Shaping an antibody against a ketosteroid isomerase family protein

A loop phenylalanine, surrounded by side chains from both antibody chains, marks the binding site on this ketosteroid isomerase family protein from Cyanophyceae. The site also includes several glutamates and a second hydrophobic loop.

Target sequence: MTIANTEHSRITIEGIDEPTISRYFETLNAGEFGQTAGLFAESGTLIAPFEEGVTGREAIEAYLSEEAKGLIAFPRQGTREVFEDGSLQIVVVGKVQTPLFTVNVEWTFRLTPAGQIESVTVKLLANPRELLNLRQFA

Starting antibody Fv: VH: QVQLVQSGAEVKKPGASVKVSCKAFGYTFTDYLIHWVRQAPGQGLEWVGWINPDSGITNYAQKFQGRVTMTRDTSISTAYMELSRLRSDDTAVYYCARMDDYYLALDIWGQGTMVTVSS VL: DIQMTQSPSSVSASVGDRVTIACRASESVQIFFNWYQQRPGKAPQLLIYARKQLQSGVPSRFSGSGSGTDFTLTINSLQPEDFATYYCQQVLQIPVTFGGGTKLEIK

Every structure and outcome here is a prediction, with no measured affinity behind it. Numbering is sequential along each chain and follows no antibody scheme. Antibody residues are marked heavy or light, and all others belong to the target. Each mutant is made from, and compared with, the working design, meaning the best so far.

1. Light Lys52 in CDR-L2 only grazes target Phe50 and Glu51. What does light K52Y do? Result: The replacement is predicted to impair binding severely and is dropped. No reliable pose emerges, but losing a positive charge beside Glu51 is a plausible cause.

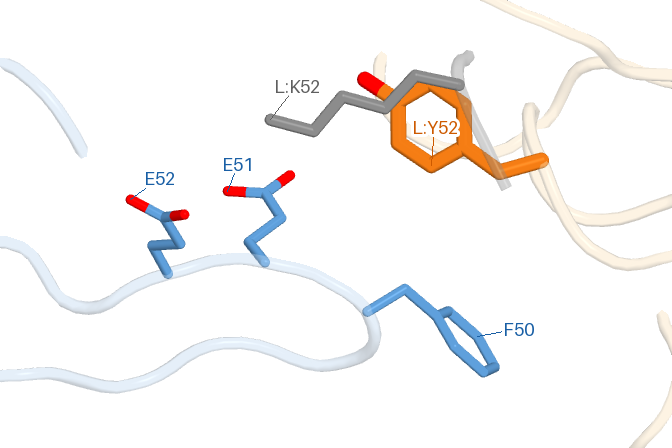
Light K52Y is shown by target Phe50, Glu51 and Glu52, with the old side chain gray, the new one orange and target residues blue. The close-ups each come from a single predicted structure, whose polar contacts are dashed; some don't hold up in repeat predictions, and the text doesn't count them.

2. Light Gln30 in CDR-L1 hydrogen-bonds to the backbone of target Lys69. How does light Q30E fare? Result: Predicted binding is greatly impaired, and glutamine stays. The complex cannot be modelled with confidence. Glutamate lacks the amide's hydrogen-bond donor and may also be repelled by nearby target glutamates.

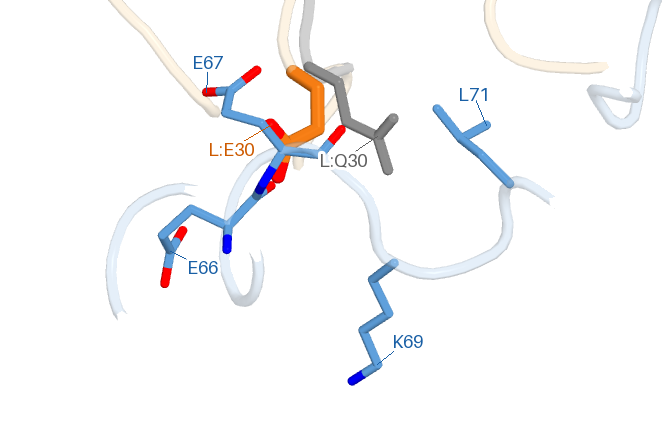
Light Q30E is laid onto the earlier pose beside target Glu66, Glu67 and Lys69.

3. Heavy Tyr102 in CDR-H3 rests against target Phe50 and Leu124, while light Arg51 in CDR-L2 forms salt bridges with Glu51 and Glu67. What follows from heavy Y102Q with light R51S? Result: The pair is predicted to impair binding sharply, so neither is kept. The antibody's placement becomes uncertain. Losing the salt bridges could be responsible, though the two effects cannot be separated.

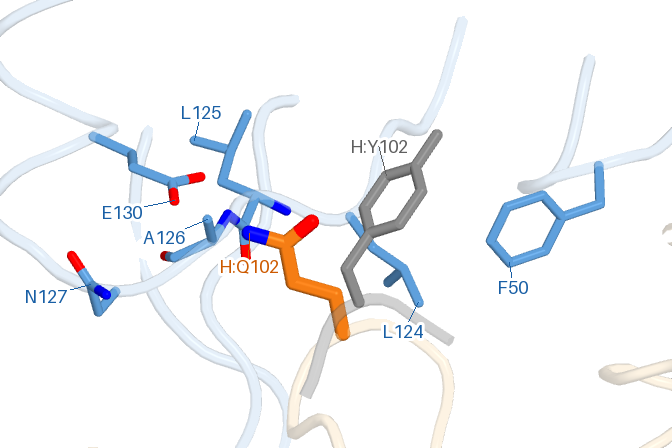
Heavy Y102Q is overlaid on the earlier pose near target Phe50, Leu124 and Leu125.

4. Heavy Tyr102 still lies against target Phe50 and Leu124. What about heavy Y102R alone? Result: This mutant is predicted to improve binding and becomes the working design. The arginine meets Leu125 and Ala126. Elsewhere, heavy Leu33 gains contact with target Phe101, and light Gln30 hydrogen-bonds to the Glu67 backbone. A long, flexible side chain may follow this loop better than a rigid ring.

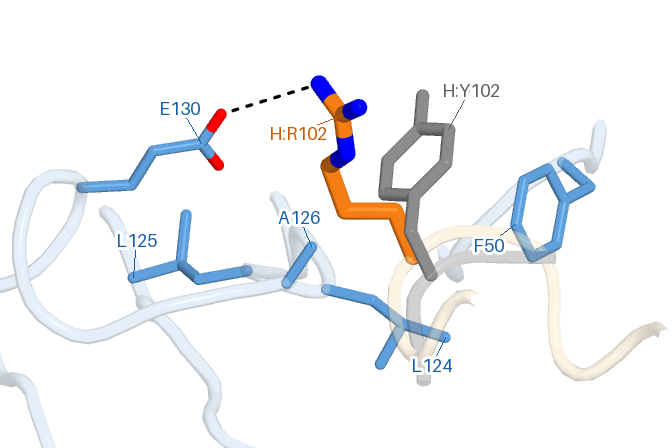
Heavy Y102R appears with target Phe50, Leu124, Leu125 and Ala126.

5. Light Val96 in CDR-L3 touches target Leu100. What is the effect of the extra carbon in light V96I? Result: It is predicted to impair binding, and valine remains. Isoleucine still touches Leu100, but light Ile31 loses contact with Phe50. The added bulk may nudge the light chain out of position.

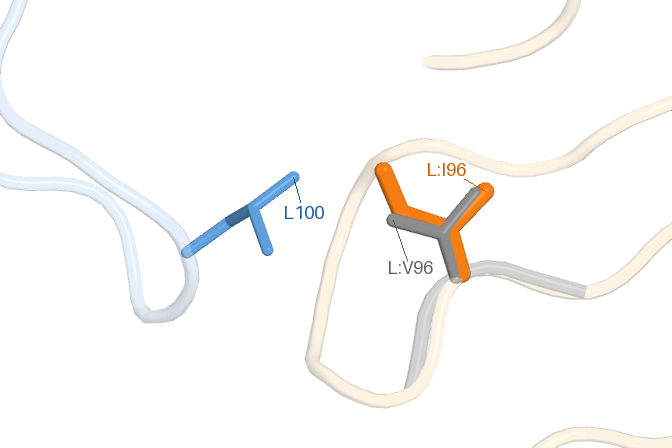
Light V96I is drawn next to target Leu100.

6. Light Ile31 in CDR-L1 contacts target Phe50 in the starting model, and light Ile94 in CDR-L3 sits against Leu100. What happens with light I31S and light I94K together? Result: Predicted binding improves, and both enter the working design. The serine's backbone hydrogen-bonds to Glu67, while the lysine only brushes Leu100 in this model. Heavy Trp50 and light Val91 now reach target Phe101, and heavy Leu104 reaches target Val103. A small polar residue may suit the acidic helix, but neither replacement can be credited alone.

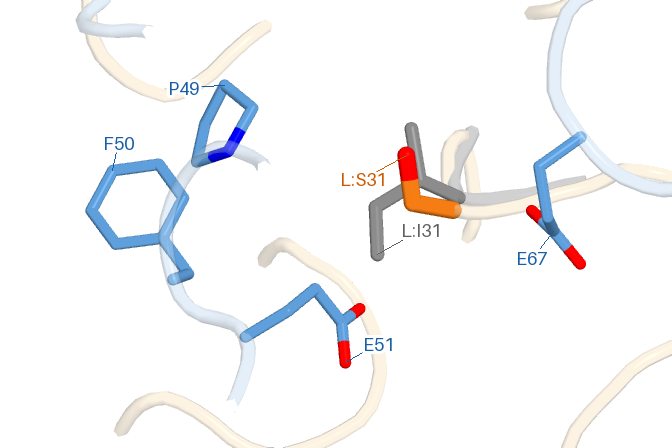
Light I31S is shown among target Phe50, Glu51 and Glu67.

7. Heavy Met99 in CDR-H3 leans on target Phe101. How does heavy M99V compare? Result: Valine is predicted to impair binding and is set aside. It makes no consistent target contact, and heavy Trp50 also loses Phe101. The short, branched side chain probably cannot span the distance to the ring.

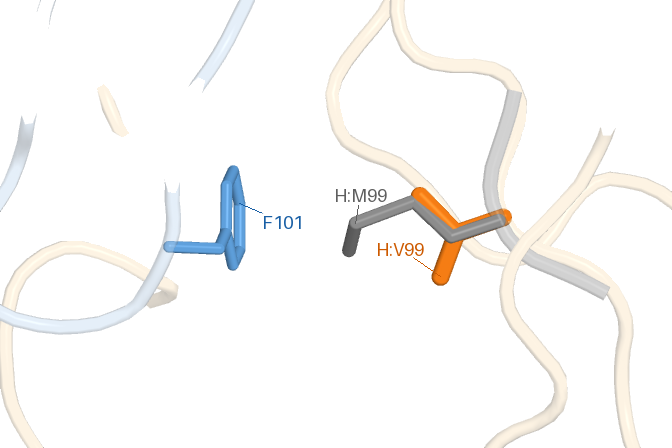
Heavy M99V is pictured with target Phe101.

8. Light Gln30 lies against target Glu67 and hydrogen-bonds to its backbone and that of Lys69. Light Gln53 in CDR-L2 likewise touches Phe50 and bonds to its backbone. What do light Q30L and light Q53F do? Result: Together they are predicted to impair binding, so both glutamines stay. The new side chains still touch Glu67 and Phe50, respectively, but the hydrogen bonds vanish. Light Phe32 loses Leu71 and Thr98, and heavy Leu104 loses Val103. Gains elsewhere, including a bond from heavy Asn59 to the Pro99 backbone, apparently do not compensate.

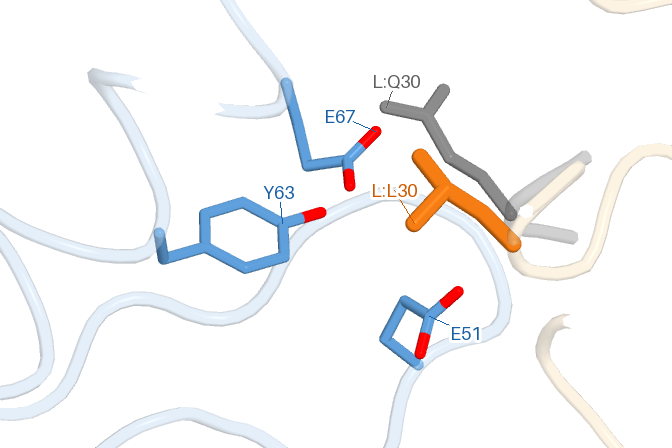
Light Q30L is shown near target Glu51, Tyr63 and Glu67, with the old binder laid onto the new pose.

9. Heavy Asn59 in CDR-H2 hydrogen-bonds to the backbone of target Leu100, and light Phe32 in CDR-L1 nestles against Leu71 and Thr98. What comes of heavy N59F with light F32Y? Result: A large impairment of binding is predicted, and both are discarded. Heavy Phe59 touches Leu100 without the hydrogen bond, and light Tyr32 scarcely reaches Leu71 and Thr98. Heavy Asp31 loses a salt bridge to Arg129, and heavy Leu104 loses Val103. The missing polar bonds, a poorly accommodated hydroxyl, or both could be at fault.

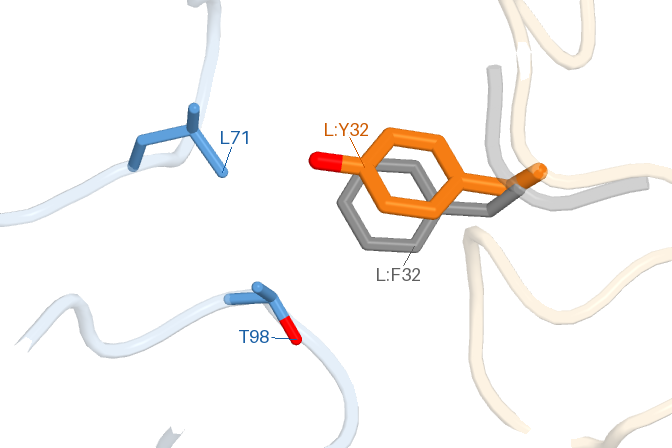
Light F32Y appears beside target Leu71 and Thr98.

10. Light Gln93 in CDR-L3 skims target Pro99 and Leu100. Does light Q93S change anything? Result: Predicted binding is essentially unchanged, and the working design keeps glutamine. Serine makes similarly faint contact, which suggests that this side chain contributes little. Heavy Leu104 loses Val103 at no evident cost.

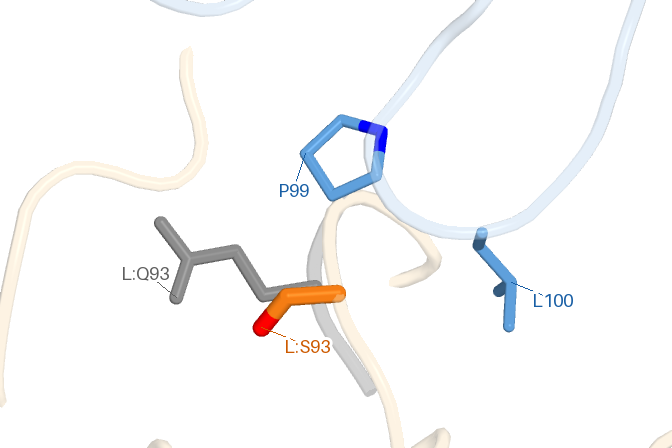
Light Q93S is drawn with target Pro99 and Leu100.

11. Light Tyr49, a framework residue, presses against target Phe50. How does light Y49L fare? Result: The mutant is predicted to impair binding and is not retained. Leucine has no stable hold on the target, and heavy Leu104 loses Leu124, although heavy His35 gains Phe101. Reaching Phe50 probably takes the length and flat face of an aromatic ring.

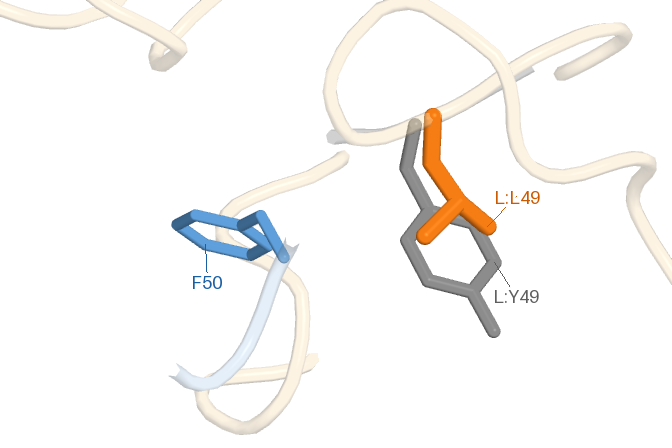
Light Y49L is shown alongside target Phe50.

12. Heavy Asp101 in CDR-H3 makes only glancing contact with target Leu124, Leu125 and Ala126. What does heavy D101L do? Result: Leucine is predicted to improve binding and joins the working design. It settles against target Phe101 and Val103. Heavy His35 gains Phe101 and heavy Arg102 gains Leu124, while heavy Leu104 gives up Val103 and Leu124. The likely benefit is that a nonpolar side chain covers a hydrophobic patch poorly suited to a charge.

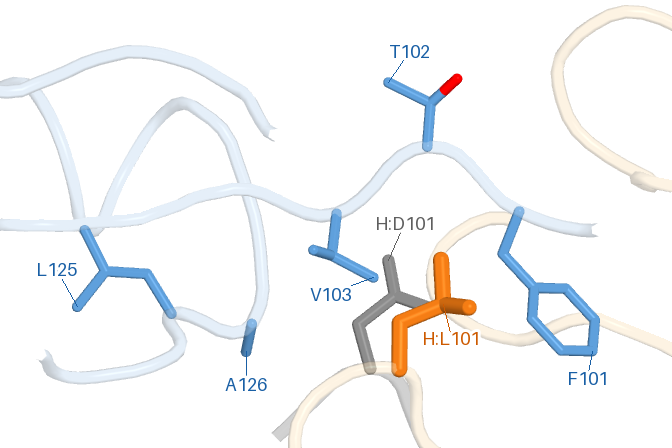
Heavy D101L is pictured among target Phe101, Val103, Leu125 and Ala126.

13. Heavy Leu101 now covers target Phe101 and Val103, and light Lys94 rests on Leu100. What follows from heavy L101Y with light K94W? Result: Predicted binding is severely impaired, and neither is carried forward. With no trustworthy pose, contacts cannot explain the loss. Either large ring might crowd the hydrophobic loop.

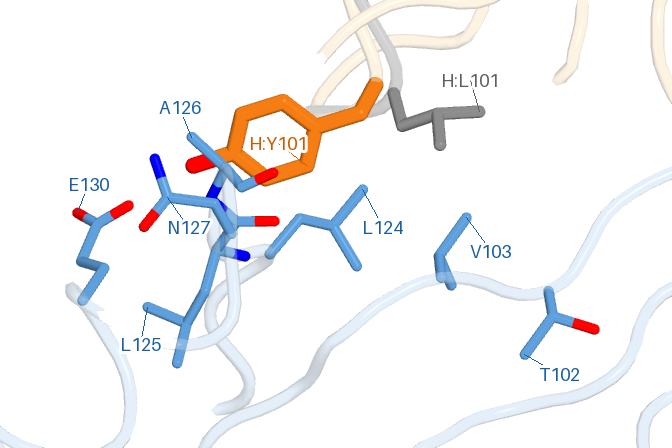
Heavy L101Y is laid onto the earlier pose near target Val103, Leu124, Leu125 and Ala126.

14. With light Lys94 still against target Leu100, what is the effect of light K94P? Result: Binding is predicted to stay about level, and lysine is kept. Proline touches Pro99 and Leu100. Heavy Trp47 and heavy Trp50 also reach Leu100, the latter bonding to its backbone. However, heavy His35 and light Val91 lose Phe101, and light Gln30 loses its bond to Glu67. The gains and losses seem to cancel.

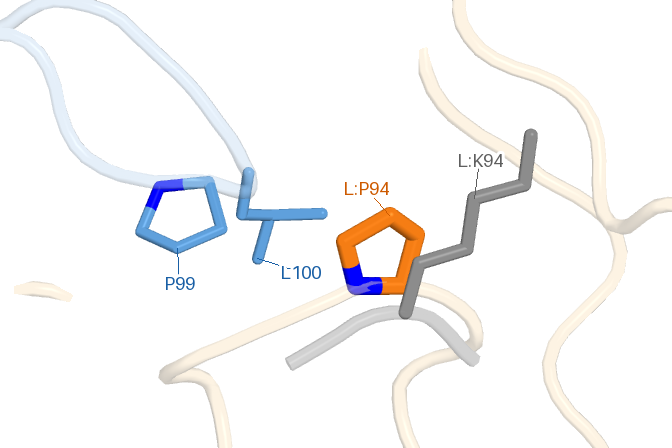
Light K94P appears next to target Pro99 and Leu100.

The best design is mutant 12, which carries heavy D101L, heavy Y102R, light I31S and light I94K. It is predicted to bind far better than the starting antibody, and its interface is modelled with confidence.

Final sequence: VH: QVQLVQSGAEVKKPGASVKVSCKAFGYTFTDYLIHWVRQAPGQGLEWVGWINPDSGITNYAQKFQGRVTMTRDTSISTAYMELSRLRSDDTAVYYCARMDLRYLALDIWGQGTMVTVSS VL: DIQMTQSPSSVSASVGDRVTIACRASESVQSFFNWYQQRPGKAPQLLIYARKQLQSGVPSRFSGSGSGTDFTLTINSLQPEDFATYYCQQVLQKPVTFGGGTKLEIK

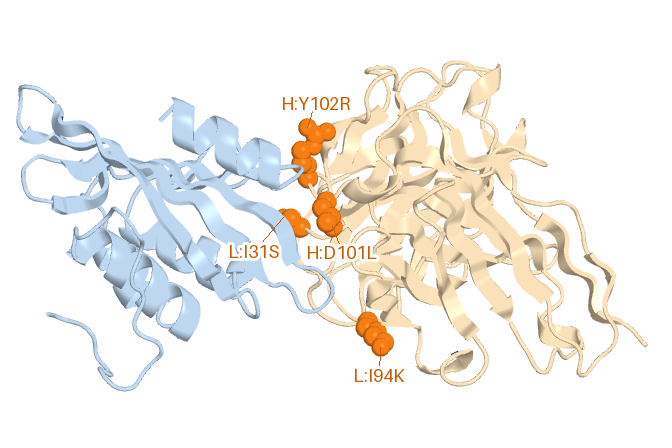
The whole final complex is shown with the target pale blue, the binder pale orange and the side chains that differ from the start as orange spheres.

Against this target, the predictions favor nonpolar cover for Phe101 and Val103. Leucine at heavy 101 touches both, while heavy Met99 reaches Phe101 alongside heavy Leu33, heavy His35, heavy Trp50, heavy Leu104 and light Val91. Arginine is preferred to tyrosine at heavy 102, along target Leu124 to Ala126. Target Phe50 is better served by tyrosine than leucine at light 49, and light Phe32 covers Leu71 and Thr98.

On the acidic side, the predictions favor positive charges at light 51 and 52, facing Glu51, and glutamines at light 30 and 53 to bond with the target backbone. Serine at light 31 bonds to Glu67, though its predicted benefit appears only in a mutant that also carries light I94K. Light 93 tolerates serine, and light 94 tolerates proline.

The predictions argue against an acid at light 30, tyrosine at light 52, extra bulk at light 96 and shorter side chains at heavy 99 or light 49. They also disfavor the paired replacements that remove salt bridges or backbone hydrogen bonds, or that put large rings at heavy 101 and light 94, although each replacement's share in those losses remains unresolved.